# Side-chain changes in an antibody against tRNA-Val4

Let's begin with the surface our antibody covered: a patch of strands and loops, mixing hydrophobic, polar and charged side chains, on the target designated tRNA-Val4.

The target sequence: MLLHIQSIKENKDEYQYNFYRDPLNVLRIKLPDDIKLFADFIEDIATEQELDEYVEDIEKVLNGSCEDFEIQLNAANVFIKKDVTTVENIFRVEGPYENTIETKQFLEMLLIWRKKIPEIF

The starting antibody Fv: VH: EVQLVQSGAEVKKPGESLKISCKGSGYDLTNLIIAWVRQMPGKGLEWMGMIHVFYGLIRYSPSFQGQVTISADKSITTAYLQWSSLKASDTAMYYCARLNLKNDRGLDYWGQGTLVTVSS VL: DIVMTQTPLSSPVTLGQPASISCRSSQSLDSPFGPPSLSWLQQRPGQPPRLLIYKVSSRFSGVPDRFSGSGAGTDFTLKISRVEAEDVGVYYCMQKKGGVLTFGGGTKVEIK

A model of the two together, with the target as the first chain:
């Protein structure tokens, strides 16, 4: 199967992203190098229900109901603070092992992925 | 509560192969990460590598890359450490431990250890 | 590679007296996730290691409050306020920055 690359530009906050299927036909999101580790976390969210639970937790942090929140999914761990979110993946052989993004931008990226979840399978 | 139960002690000769196991049980095993740690007689602890049991993701310590093989069988929540050809210098205690990334707990539960003795 | 250096190598202590163990990293362990990923393990004679302290100062479940951890950056300390006979063993610090686990060389606590 040929790798098919879809390019969808939703450019409110300067990050470009693309959806594509890898050689194993798995849906992936390509992100810029400075935030690419977030793909490791985002791609593993396979249901709208799971994603909506994370969105709710992030919104609690953004509105001040929680000071911070941590999510571990597979090998990726995200730590969410009001202003910034950090992702770590300790199983990558070559760096970077962590990236950061503004928390509001992380929320937007999750909502973009939500629209793709029906296409994962 | 998580428990890690390792396979029993081994007495081997140089050149023989060996595969030892670490079985996890308890709850919260969907993100089971097992680290392998060597302790040579009278020496300290050395991290050998780790594996995410359910996704098969492996990270080796640079010192052990190419020296051992780490693997897992997710259907029985078991990690393995394997040598294709043992050396006398492989005589050591081998521990498995869970690396818990949640709340950054570290190596929070340890197996009982597997003593490997390699002598002619 | 981050090198973890422990001092002292051996700490003979009178029963009921305090003990203090130092761990120094070759690089800062500062972390965006919060406190550094620095933990302390205890290995009693003939036993596997067990977790005492994680995230510098958090006591693991079932660890007595006579054990406390502190530090930041490159310098970390484990303290035992009153050493008991069951505290005999070797203590290791460990760090996890960058997905590489590194242990200190160990400090033997013994009753003199």

All the structures and changes in binding that follow were predicted, not measured. H: and L: mark the antibody's heavy and light chains, each numbered sequentially; unprefixed residues belong to the target. Each variant was built on, and compared with, the best design so far, which I'll call the reference.

## H:p.Tyr55Gln

H:p.Tyr55Gln made predicted binding stronger. In CDR-H2, tyrosine had rested against Asn74 and hydrogen-bonded to it, and glutamine did both too. The contacts therefore didn't explain the gain, though a flexible amide may have suited this polar loop residue. This variant became the reference.

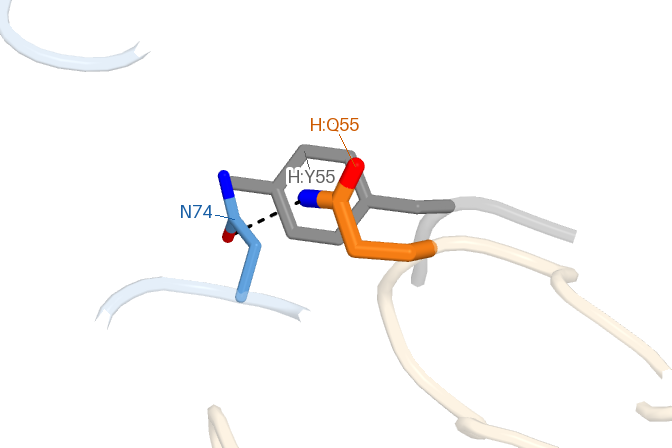
H:p.Tyr55Gln beside Asn74, with the old side chain gray, the new one orange and the target blue. These views use one predicted model apiece and draw its polar contacts as dashes; a bond that most other predictions lack is treated as absent in the text.

## H:p.Phe54Tyr and H:p.Lys102Arg

With H:p.Phe54Tyr and H:p.Lys102Arg, binding was predicted to deteriorate. H:Phe54 had made no consistent target contact, and H:Lys102, in CDR-H3, had only grazed Glu70 and Gln72. The variant couldn't be placed reliably on the target, so the cause remained unclear.

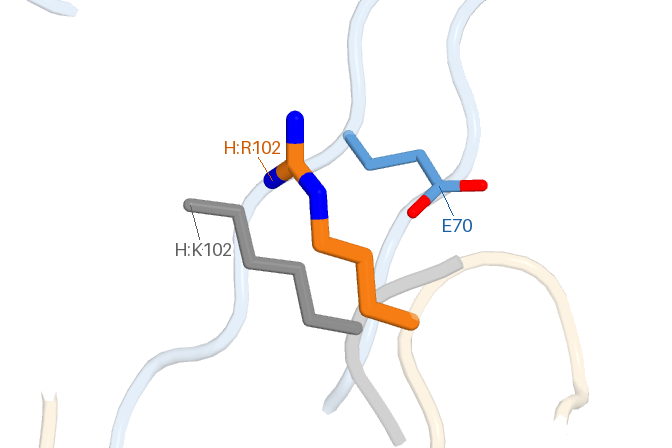
H:p.Lys102Arg near Glu70.

## H:p.Ile51Trp

Consider H:p.Ile51Trp: it lowered the computed affinity. Both side chains merely brushed Phe91, so the contacts offered no explanation. Perhaps the bulky indole fitted poorly within CDR-H2 itself.

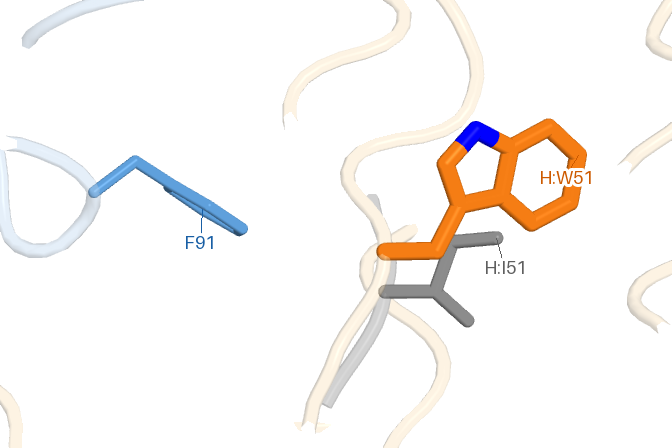
H:p.Ile51Trp near Phe91.

## H:p.Met50Ile and H:p.Leu101Tyr

When H:p.Met50Ile and H:p.Leu101Tyr were made together, predicted binding went down. The methionine had lain against Ile90 and Phe91, the leucine against Gln72 and Ile90. No trustworthy arrangement emerged for the variant, and this pair alone couldn't tell us which change was responsible.

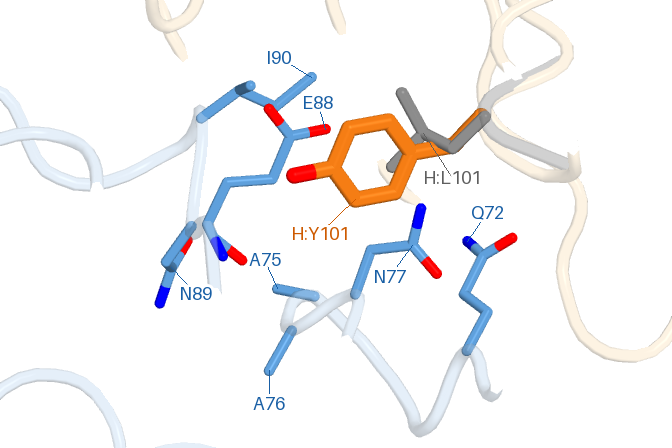
H:p.Leu101Tyr overlaid on the reference pose, near Gln72, Asn77 and Ile90.

## H:p.Leu57Ile and L:p.Phe33Val

Relative to the reference, H:p.Leu57Ile with L:p.Phe33Val left the modelled interaction about as strong. H:Ile57 retained leucine's contact with Phe91. In CDR-L1, phenylalanine had covered Phe79, Thr86, Val87 and Glu88, whereas valine only skimmed Glu70. The antibody shifted, losing the H:Asn103 backbone hydrogen bond to Glu70 and the L:Lys96 salt bridge to Glu88. Why those losses cost so little was unclear, and the reference stood.

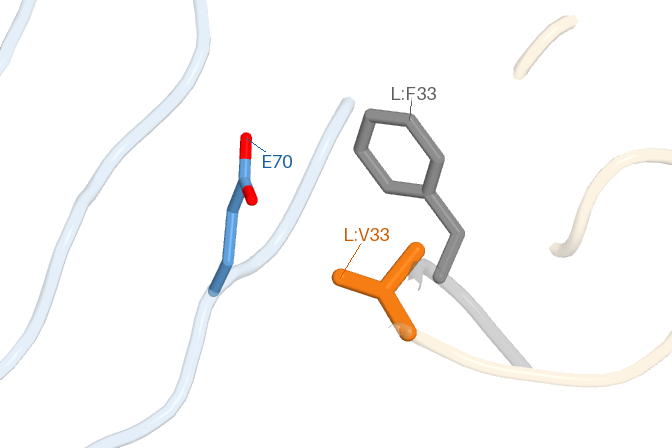
L:p.Phe33Val near Glu70, with the reference overlaid on the new pose.

## L:p.Phe33Val and L:p.Ser37Arg

L:p.Phe33Val with L:p.Ser37Arg strengthened predicted binding. This time valine stayed against Phe79 and Thr86, giving up Val87 and Glu88. Arginine, replacing a CDR-L1 serine with no lasting contact, formed a salt bridge to Glu88, and H:Leu57 picked up Ala75. That acidic strand residue plausibly preferred a positive partner to an aromatic ring. Both changes entered the reference.

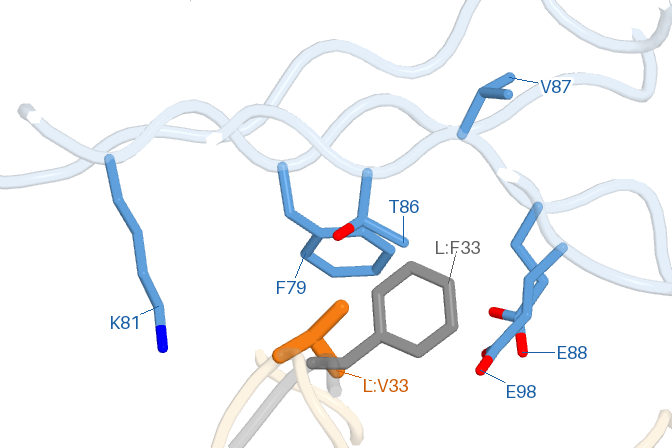
L:p.Phe33Val among Phe79, Thr86, Val87 and Glu88.

## H:p.Ile33Thr and H:p.Leu57Asp

For the variant with H:p.Ile33Thr and H:p.Leu57Asp, predicted binding deteriorated sharply. Both positions, in CDR-H1 and CDR-H2, still met Phe91, but H:Asp57 lost Ala75, and H:Asp104 came close to the similarly charged Glu88. New contacts from H:Asn31 and H:His52 didn't compensate. Polar groups probably made poor neighbours for the Phe91 ring, since burying them means stripping away water.

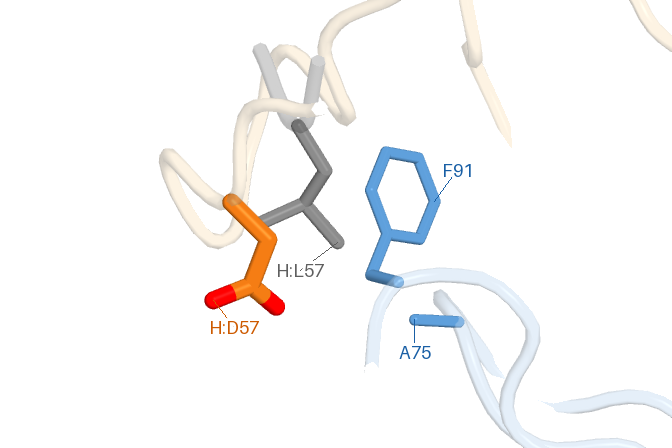
H:p.Leu57Asp beside Ala75 and Phe91.

## H:p.Gln55His and L:p.Gly98Ser

Take H:p.Gln55His with L:p.Gly98Ser: the expected affinity was lowered. Histidine preserved glutamine's contacts with Asn74, serine in CDR-L3 settled against Tyr97, and the L:Val33 backbone bonded to Lys81. However, H:His52 lost its hydrogen bond to the Asn74 backbone, while H:Arg59 let go of Phe91 and the Arg92 backbone. Those indirect losses may have outweighed the gains.

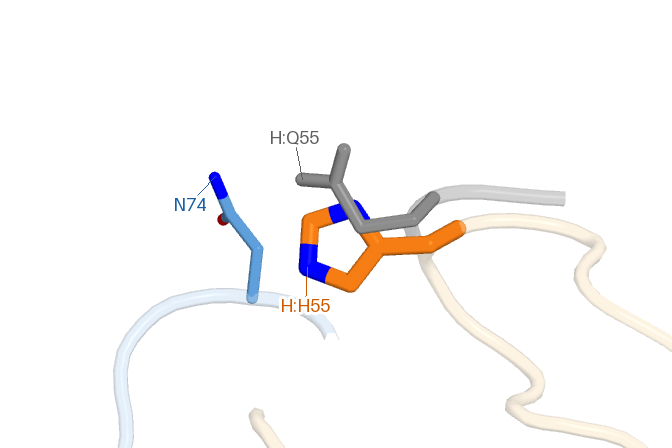
H:p.Gln55His beside Asn74.

## L:p.Val33Ile

With L:p.Val33Ile in place, predicted binding essentially stayed put. Isoleucine covered Phe79 and Thr86 as valine had and added a backbone hydrogen bond to Lys81, while L:Pro32 lost Glu98. Either branched hydrophobic residue seemed adequate, and valine remained.

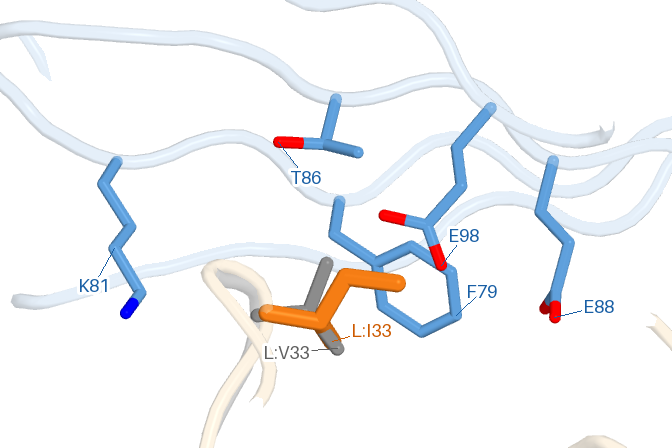
L:p.Val33Ile beside Phe79, Lys81 and Thr86.

## H:p.Met50Ile

Against the reference, H:p.Met50Ile alone made the computed interaction neither clearly stronger nor weaker. Isoleucine kept methionine's contacts with Ile90 and Phe91. L:Arg37 gained a salt bridge to Glu98, but hydrogen bonds to Asn74, Arg92 and Lys81 dropped away elsewhere. Methionine stayed. This tolerance pointed to H:p.Leu101Tyr as the likelier problem in the earlier pair, although the reference had since changed.

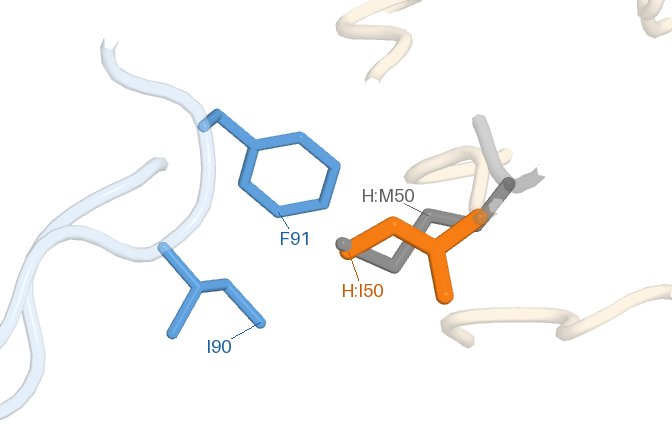
H:p.Met50Ile beside Ile90 and Phe91.

## H:p.His52Trp

H:p.His52Trp made predicted binding much weaker. Histidine had both touched Phe91 and hydrogen-bonded to the Asn74 backbone. Tryptophan reached Ala75 and Phe91 but lacked that bond, and the antibody moved. H:Gln55 lost Asn74, which met H:Asn31 and H:Ile33 instead, and H:Asn31 left Gln72. The larger ring apparently couldn't fill histidine's double role.

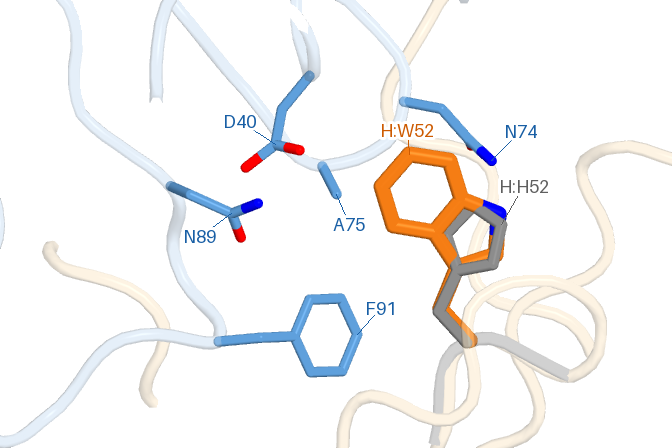
H:p.His52Trp near Asn74, Ala75 and Phe91, with the reference overlaid on the new pose.

## L:p.Arg37Asn

For the L:p.Arg37Asn variant, binding was expected to deteriorate. The Glu88 salt bridge disappeared, and the shorter, neutral asparagine found no stable partner. A backbone hydrogen bond to Lys81 simply passed from L:Pro32 to L:Val33. Because this change came alone, it supported a contribution from the arginine itself.

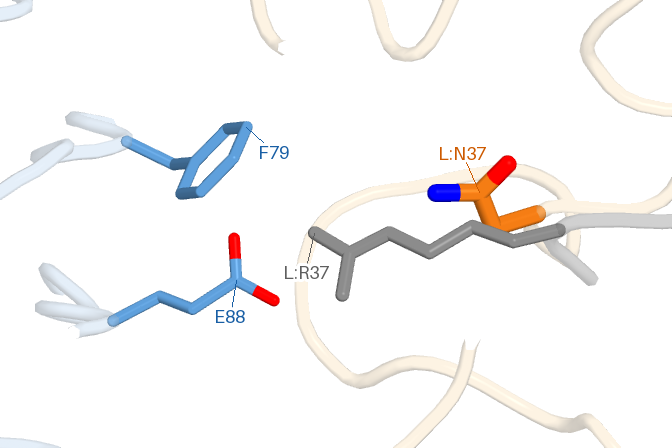
L:p.Arg37Asn near Phe79 and Glu88.

## H:p.His52Glu and H:p.Gln55Asn

Now consider H:p.His52Glu with H:p.Gln55Asn: modelled affinity was greatly lowered. Glutamate stayed against Phe91 but lost histidine's bond to the Asn74 backbone, which H:Asn55 now bonded to instead. Among other rearrangements, H:Asp104 again approached Glu88. Once more an acid beside Phe91 accompanied a large loss, though neither acid was tested alone.

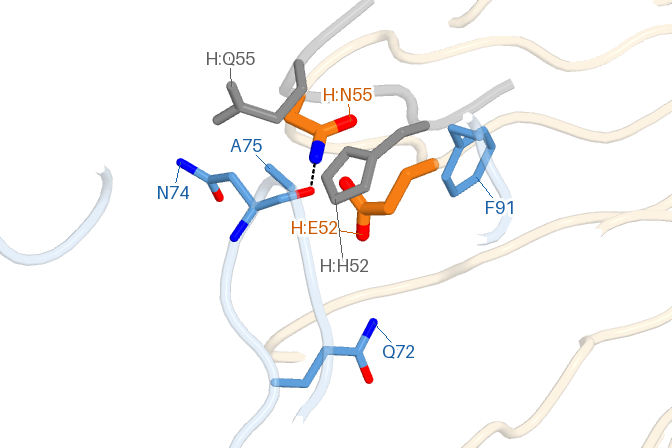
H:p.His52Glu and H:p.Gln55Asn among Gln72, Asn74, Ala75 and Phe91.

## H:p.Lys102Asn and L:p.Lys96Arg

When H:p.Lys102Asn and L:p.Lys96Arg were introduced, predicted binding went up. H:Asn102, like the lysine before it, scarcely reached Glu70. In CDR-L3, L:Lys96 had only brushed Glu88 and Ile90 in this reference, whereas arginine formed a salt bridge to Glu88. Its longer reach and broad charged group offered a plausible explanation, but the changes weren't separated. Both were carried forward.

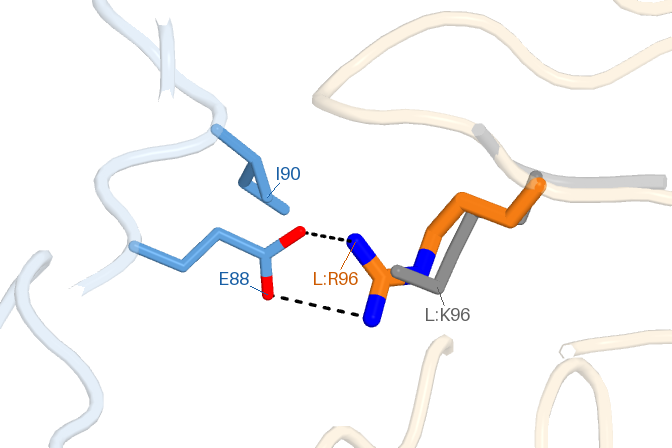
L:p.Lys96Arg beside Glu88 and Ile90.

## H:p.Asn103Tyr and L:p.Gly99Ile

Relative to that reference, H:p.Asn103Tyr with L:p.Gly99Ile made the predicted interaction far weaker. Tyrosine kept the CDR-H3 backbone bond to Glu70 and also leaned against that residue. Isoleucine engaged Ile90 and Tyr97, where glycine had hardly met Ile90. H:Asn31 and H:His52 gained contacts too, while H:Arg59 lost Val93 and L:Pro32 lost Glu98. These contacts didn't explain so large a drop; replacing glycine may have strained CDR-L3.

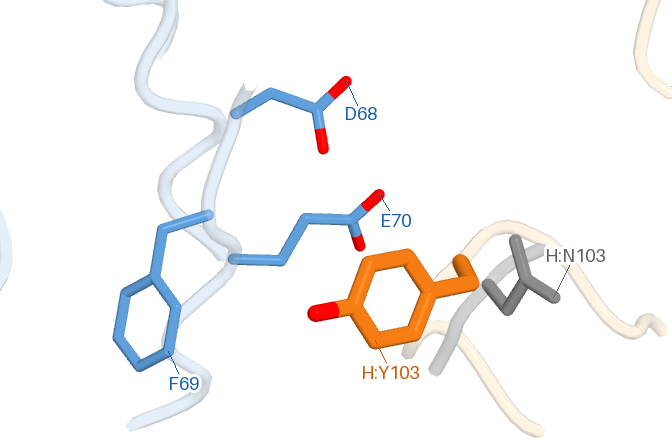
H:p.Asn103Tyr near Asp68, Phe69 and Glu70.

## L:p.Gly34Ser and L:p.Arg37Gly

L:p.Gly34Ser with L:p.Arg37Gly made computed binding much weaker. The first change traded a glancing contact with Lys81 for one with Glu70, and the second removed a salt bridge to Glu88. The antibody shifted, and L:Pro32 left Glu98. Losing the arginine probably mattered again, though the serine may have contributed.

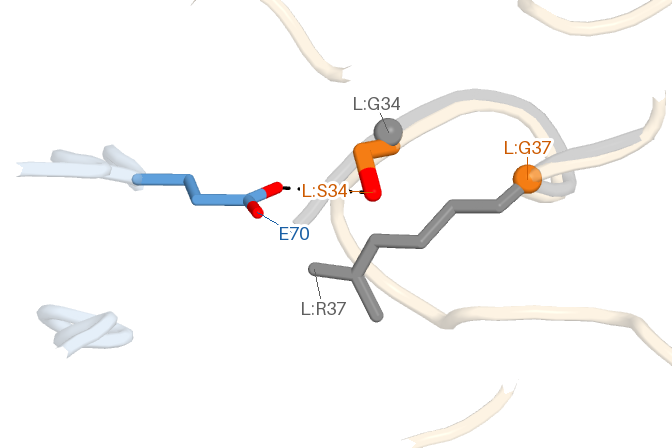
L:p.Arg37Gly and L:p.Gly34Ser with Glu70, the reference overlaid on the new pose.

## The final design and what this target wants

The best design combined H:p.Tyr55Gln, H:p.Lys102Asn, L:p.Phe33Val, L:p.Ser37Arg and L:p.Lys96Arg. Its predicted binding was far better than the start's, with moderate confidence in the modelled interface.

Its sequence: VH: EVQLVQSGAEVKKPGESLKISCKGSGYDLTNLIIAWVRQMPGKGLEWMGMIHVFQGLIRYSPSFQGQVTISADKSITTAYLQWSSLKASDTAMYYCARLNLNNDRGLDYWGQGTLVTVSS VL: DIVMTQTPLSSPVTLGQPASISCRSSQSLDSPVGPPRLSWLQQRPGQPPRLLIYKVSSRFSGVPDRFSGSGAGTDFTLKISRVEAEDVGVYYCMQRKGGVLTFGGGTKVEIK

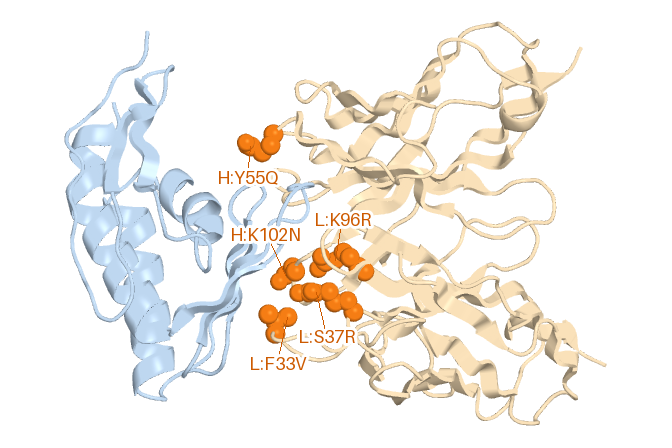
The final complex, with the target pale blue, the antibody pale orange and side chains that differ from the start as orange spheres.

So what did the predictions favor? First, hydrophobic cover for the Ile90–Phe91 loop from H:Ile33, H:Leu57, H:Leu101 and methionine or isoleucine at H:50, with H:Arg59 bonding to the loop's backbone. Second, hydrogen-bonding partners for Asn74, best supplied by H:His52 and H:Gln55. Third, long, positive side chains facing Glu88, namely L:Arg37 and L:Arg96, with valine or isoleucine at L:33 over Phe79 and Thr86.

They disfavored removing L:Arg37 and placing tryptophan at H:51 or H:52. Less certainly, because those changes came in pairs, they argued against acids beside Phe91 and extra bulk at H:101, H:103 or L:99.